# Nanobody mutations against a DUF4251 domain-containing protein from Nonlabens

The target, a Nonlabens DUF4251 domain-containing protein: MKKLITGLLVLISLSLISCKSSFTETKRMELTAIQKDLESKSFEFQADAAFPFQTQAFNNVANDLLLQTGNNANRINLQGNNYSVQVGEKKAQFNLPFYGERRLSGGYNGDNTGFDFTSAIEVSNNQIIAKNGYLSYKFKASNKTESVDVELMIYSLNSVNLSVNSSHRTFMKYEGTLIFKEIE

The starting nanobody, numbered sequentially like the target: QVQLVESGGGLVQPGGSLRLSCAASGFDINYSLMGWYRQAPGKQRELVARFVLGFSANYADSVKGRFTISGDNAKNTVYLQMNSLKPEDTAVYYCNAKESGGAYGGGSENYWGQGTQVTVSS

Here is the predicted structure of the unmutated complex.
Amino acid sequence: MKKLITGLLVLISLSLISCKSSFTETKRMELTAIQKDLESKSFEFQADAAFPFQTQAFNNVANDLLLQTGNNANRINLQGNNYSVQVGEKKAQFNLPFYGERRLSGGYNGDNTGFDFTSAIEVSNNQIIAKNGYLSYKFKASNKTESVDVELMIYSLNSVNLSVNSSHRTFMKYEGTLIFKEIE
Amino acid sequence: QVQLVESGGGLVQPGGSLRLSCAASGFDINYSLMGWYRQAPGKQRELVARFVLGFSANYADSVKGRFTISGDNAKNTVYLQMNSLKPEDTAVYYCNAKESGGAYGGGSENYWGQGTQVTVSS
Repeated sequence: MKKLITGLLVLISLSLISCKSSFTETKRMELTAIQKDLESKSFEFQADAAFPFQTQAFNNVANDLLLQTGNNANRINLQGNNYSVQVGEKKAQFNLPFYGERRLSGGYNGDNTGFDFTSAIEVSNNQIIAKNGYLSYKFKASNKTESVDVELMIYSLNSVNLSVNSSHRTFMKYEGTLIFKEIE
Repeated sequence: QVQLVESGGGLVQPGGSLRLSCAASGFDINYSLMGWYRQAPGKQRELVARFVLGFSANYADSVKGRFTISGDNAKNTVYLQMNSLKPEDTAVYYCNAKESGGAYGGGSENYWGQGTQVTVSS
């Protein structure tokens, strides 16, 4: 009985290791290819949806405004509007809508303009997070008066989350796709 | 002080080519939305091409495949290469720069050149 139970536990352990290694290895190879391309090519994040940070003030205003357009405060459809972030060698161009509150400047109806600027960037991370199955790509950008920290969480070219943490605005998350372009 | 100076316009036969230049000063074109617009007599000014240097350009449908916008960061200069010119391309061509202001649809500064005439005729 003791030898049979020990043999069964070893077999179960080997099965778990084999399955996990195979799945993780395939995903690791995919993300490693993307990681290499991020270092050597220009790319574009194409935004398909926005997910505003939920506050009571935002939800009150957003529901009144968004119901007339067929959107809601949890997910805003961006398809067909050509919202994007283009990233090249040491610079990025932002064209993203903003849905939220500016920090320290007051309510939702304040300077509610999008991210529409081009700046130099500083890449701070390009790392595969094997435990969670995504690639984390981080950079900082700024315009004249505002700085943003950007993270791309890349699960695949077709499943990318882009997060923007601004010095002046509430947190924004976008969902979309990633396209690599040749450097011109 | 921001300044845009166009050059390279002129008279050319149909099917010919011209290269327009826009020399910029007082700002860095590398961080600006740069473009070419044109205005024919009696018509509204229309977009021809625009880009941020090093990123994908947008073209009017009427010029796709014939015109190419480009830039030289070292010279702070933007170009419009115009090939296979047609009489319908006859217009004054303007260089434009939009300063990035972080505002979507507001607060941005626009700068215009004086324009350069392009005439396509036999």

Every structure and binding effect described here was computed rather than measured.

## G101T and G102H

The modeled complex suggested that G101T with G102H, both in CDR3, left binding about the same. T101 added a backbone hydrogen bond to target T145, but H102, much like the glycine before it, only grazed the target around D116, F117 and N143. The starting nanobody remained the working design.

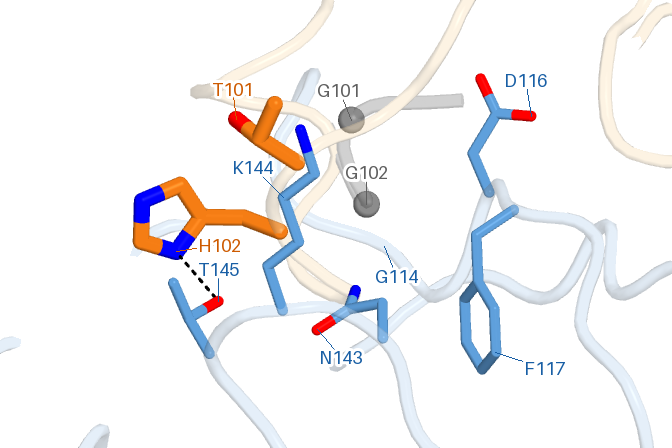
G101T and G102H near target D116, F117, N143 and T145, with old side chains gray, new ones orange and target residues blue. In every panel, a dashed line is a polar contact in that particular model; some don't hold up in repeat predictions, and the text doesn't count them.

## N30W and A103I

Predicted affinity improved with N30W and A103I, and this mutant became the working design. In CDR1, W30 gave up the asparagine's side-chain hydrogen bond to target K91 but kept the backbone bond and the packing. In CDR3, A103 had only brushed target T113 and G114, whereas I103 settled against F115, F117, V148 and the stretch from S142 to S147. Burying a branched hydrocarbon there was the likelier source of the gain, though neither mutation was tested alone.

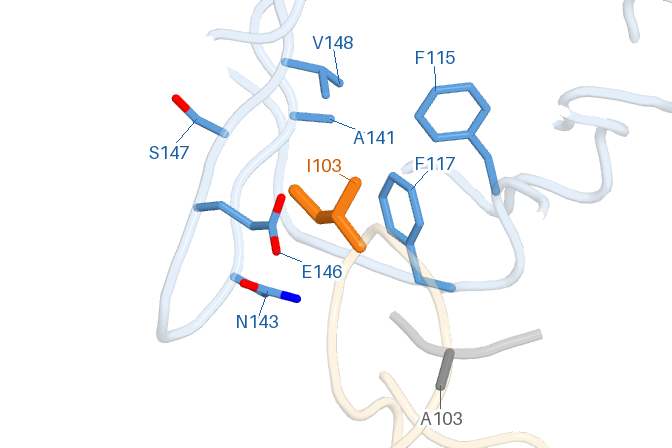
A103I among target F115, F117 and V148, with the old binder superposed on the new pose.

## Y104W

With Y104W in CDR3, the nanobody was predicted to be an essentially unchanged partner, and the working design stood. Tryptophan lost the tyrosine's hydrogen bonds to target S166 and the H168 backbone but still lay against F115, H168 and R169, so those bonds probably contributed little.

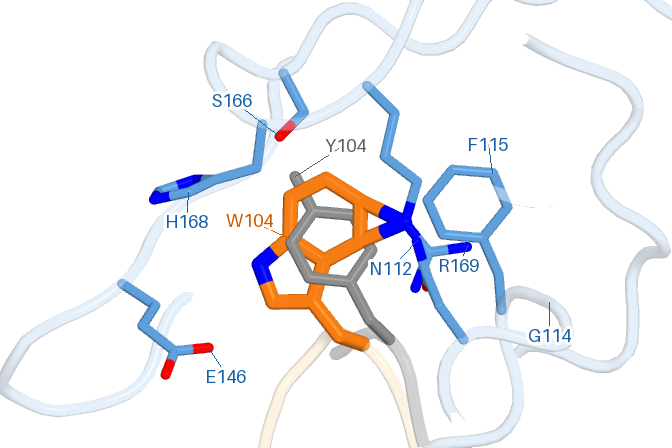
Y104W beside target F115, S166, H168 and R169.

## S56R and Y104L

Modeled engagement strengthened with S56R and Y104L, and both were carried forward. In CDR2, R56 kept the backbone hydrogen bond to target Q86 and formed a salt bridge with E44, at the price of placing its positive charge near K181. L104 shed the tyrosine's hydrogen bonds, stayed against target E146, H168 and R169, and bonded to E146 through its backbone. Either the charge pair or the reseated CDR3 could have helped.

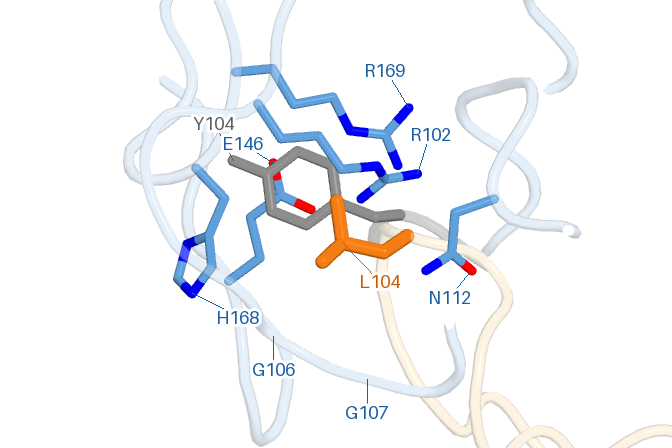
Y104L near target G106, E146, H168 and R169.

## Y31Q

Y31Q, compared with the working design, was predicted to reduce affinity and was dropped. The CDR1 tyrosine had rested on target K91, S119 and A120, a surface that glutamine hardly reached. New contacts elsewhere apparently could not make up for the broad face of the ring.

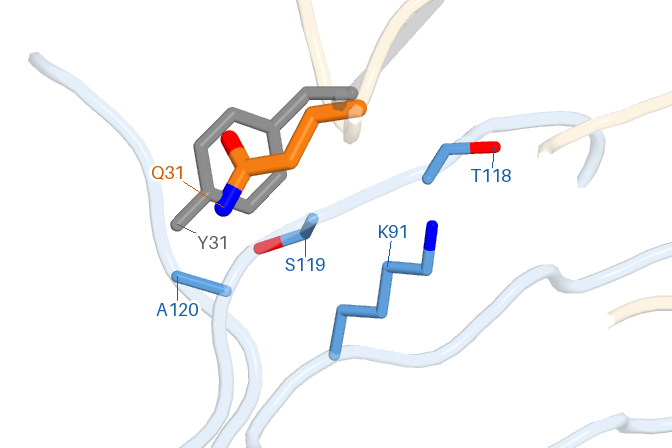
Y31Q opposite target K91, T118, S119 and A120.

## Y31W

The model suggested that Y31W made little difference to binding. Tryptophan covered the same target residues as tyrosine, K91, S119 and A120, consistent with a site that suits an aromatic ring but offers nothing more to a larger one. The working design kept Y31.

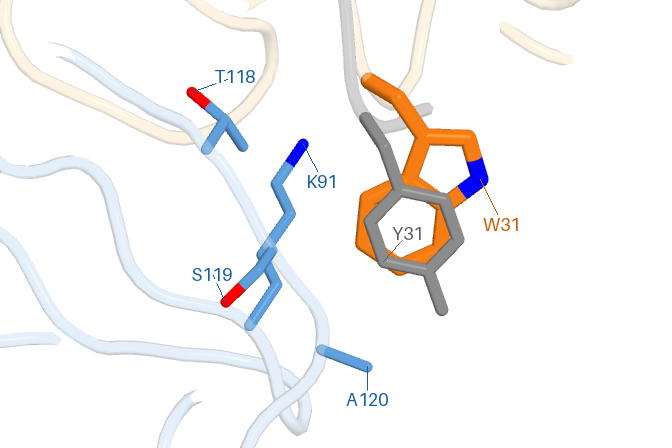
Y31W beside target K91, S119 and A120.

## R56N and L104Y

Predicted affinity fell with R56N and L104Y, so neither was kept. N56 hydrogen-bonded to target E44 and K181, but a neutral amide cannot form a salt bridge. The restored Y104 lay against target E146, H168 and R169 without leucine's backbone bond to E146. This supported the R56 and L104 combination without separating their contributions.

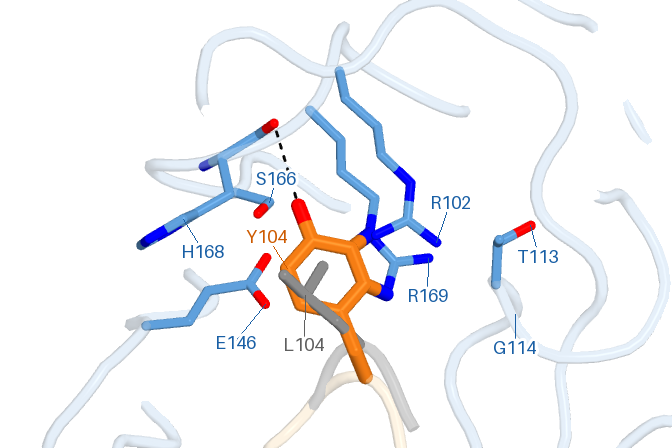
L104Y near target E146, H168 and R169.

## W30M and F51L

W30M with F51L was predicted to make the nanobody a far poorer partner, and the pair was discarded. The mutant could not be placed reliably on the target. W30 had lain against target E89 and K91, which a flexible methionine might cover less well. F51, in CDR2, had no consistent target contact, so any effect of replacing it was probably indirect.

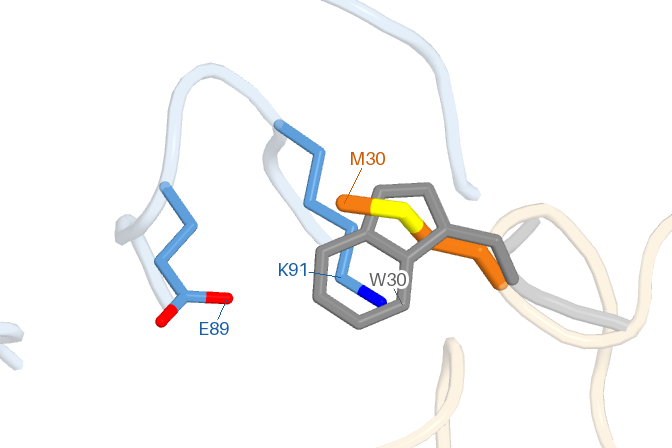
W30M near target E89 and K91, with the mutant superposed on the earlier pose.

## Y31P

Modeled engagement dropped sharply with Y31P, which gave no trustworthy complex and was set aside. Proline removed the aromatic ring from target K91, S119 and A120, as glutamine had. It also restricts the backbone and lacks an amide hydrogen, so it may have distorted CDR1 as well.

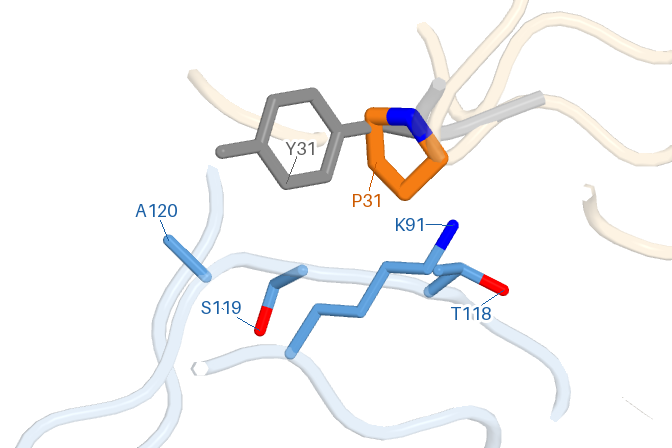
Y31P near target K91, S119 and A120, with the mutant superposed on the earlier pose.

## F55A and I103L

F55A with I103L was predicted to weaken binding severely, leaving the binding mode uncertain and the working design in place. F55, in CDR2, had spread across the target strands at Q86 to G88 and K91 to Q93, an area far too large for alanine. Leucine preserved the hydrophobicity of I103 but branches differently, and might fit less well against target F115 and F117. The blame could not be divided.

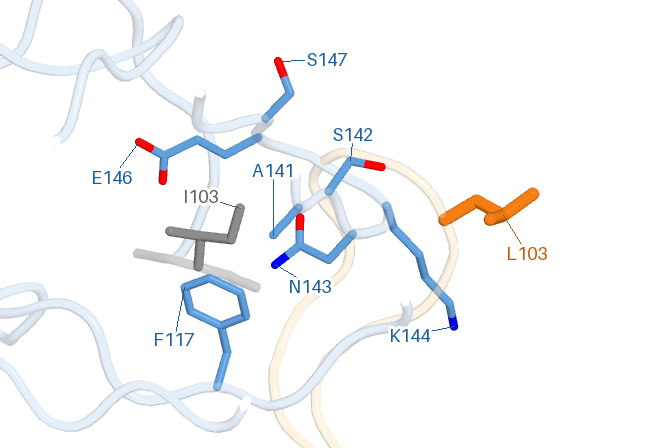
I103L near target F117, S142, N143 and E146, with the mutant superposed on the earlier pose.

## F51L and G54S

The modeling suggested that F51L with G54S, both in CDR2, greatly loosened binding. No dependable pose emerged, and neither was kept. The old contacts explained little, since F51 made no lasting ones and G54 only skimmed target I183 and E184. F51L had now appeared in two badly scoring pairs, hinting that the phenylalanine supports the loop, although the backbone might equally need glycine's freedom at 54.

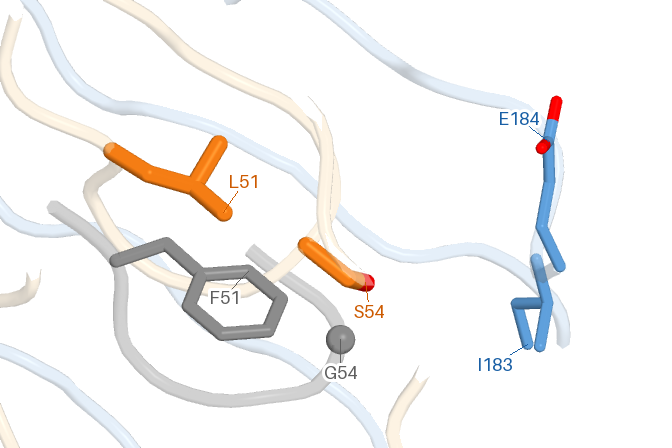
G54S and F51L, with target I183 and E184.

## G101L

Predicted affinity rose with G101L, which joined the working design. The leucine itself made only glancing contact with target N143, as the glycine had with T145. Its neighbors shifted, however: binder S100 gained a hydrogen bond to the target D116 backbone, I103 switched its backbone bond from target R169 to E146, and L104 met target F98. Binder R56 also no longer crowded target K181. The benefit was probably indirect, perhaps from a better-seated CDR3.

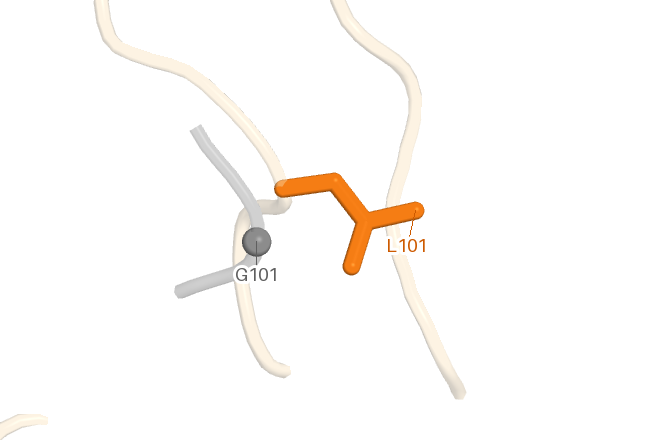
G101L, with no target residue close enough to be drawn.

## R56Y and L101Y

Introducing R56Y and L101Y was predicted to give a much looser partner, and the working design stood. Y56 leaned on target K181 but lost both the E44 salt bridge and the Q86 backbone bond. Y101 gained backbone hydrogen bonds to target N143 and T145, while binder L104 left target F98 and G114. Losing either the charge pair or the CDR3 arrangement could have outweighed the new bonds.

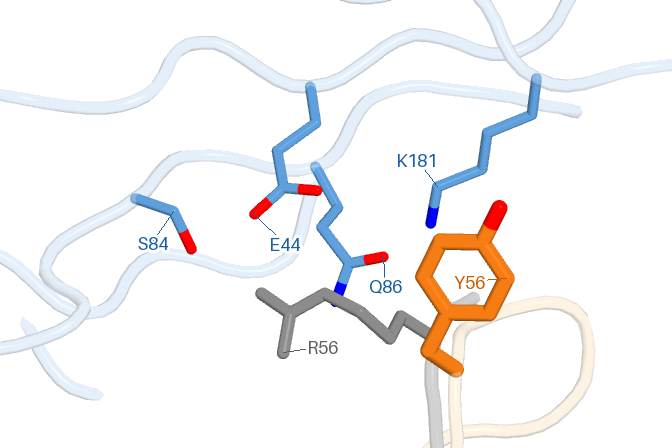
R56Y among target E44, S84, Q86 and K181.

## L33K and L104D

Computed engagement waned with L33K and L104D, and both were rejected. In CDR1, L33 had scarcely reached target Q93, whereas K33 formed a salt bridge with target D116. Binder K98, though, lost its own bridge to that aspartate. D104 paired with target R102 but gave up leucine's packing against F98, G114 and F115. The new charges seemed to exchange one D116 partner for another while sacrificing hydrophobic contact.

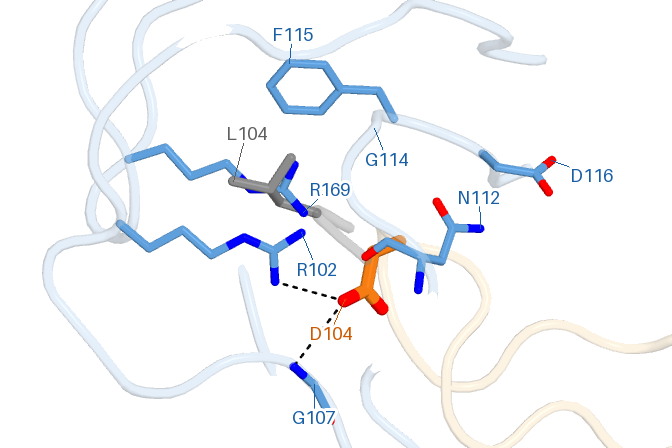
L104D near target R102, N112, G114 and F115.

## Y31W

Y31W, compared with the current working design, was predicted to reduce affinity drastically and was not adopted. No credible complex replaced the one with Y31 against target K91, S119 and A120. The same mutation had been neutral before G101L, and the contacts did not explain the difference. Its tolerance may depend on the rest of the binder, or the prediction may be fragile.

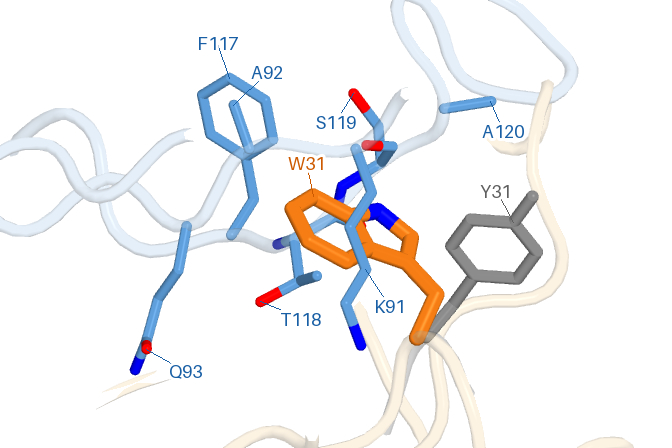
Y31W near target K91, S119 and A120, with the mutant superposed on the earlier pose.

## F55E

The model suggested that F55E greatly loosened binding, with no convincing placement on the target, so F55 stayed. Glutamate removed the ring from target Q86 to G88 and K91 to Q93 and substituted a charge that is costly to bury. As a lone mutation, it showed the importance of F55 more directly than the pair containing F55A had.

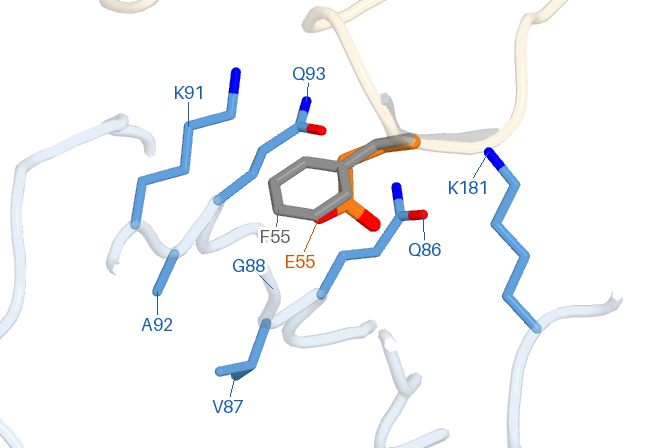
F55E near target Q86, G88, K91 and Q93, with the mutant superposed on the earlier pose.

## What the predictions favor for this target

The best design carried N30W, S56R, G101L, A103I and Y104L. It was predicted to bind far better than the start, through a confidently modeled interface.

Its sequence: QVQLVESGGGLVQPGGSLRLSCAASGFDIWYSLMGWYRQAPGKQRELVARFVLGFRANYADSVKGRFTISGDNAKNTVYLQMNSLKPEDTAVYYCNAKESLGILGGGSENYWGQGTQVTVSS

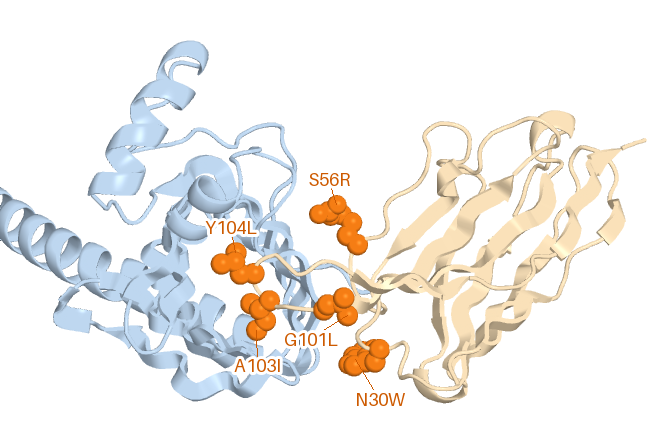
The final complex, with the target pale blue, the binder pale orange and side chains that differ from the start as orange spheres.

The predictions favored aromatic cover around target K91, with binder F55 across Q86 to Q93 and Y31 against S119 and A120. Binder W30 lay alongside, though its contribution was never isolated. In CDR3 they favored aliphatic side chains: I103 against target F115, F117 and V148, L104 against F98 and F115, and L101, which apparently acted through its neighbors. Positive charges suited binder positions 56 and 98, opposite target E44 and D116.

The models argued against removing the ring at binder position 31 or 55, and made tryptophan at 31 a risk. Paired mutations also counseled caution about replacing F51, G54 or R56, or putting a charge at 104. Extra hydrogen bonds and salt bridges brought no predicted gain when they displaced good packing or an existing charge pair.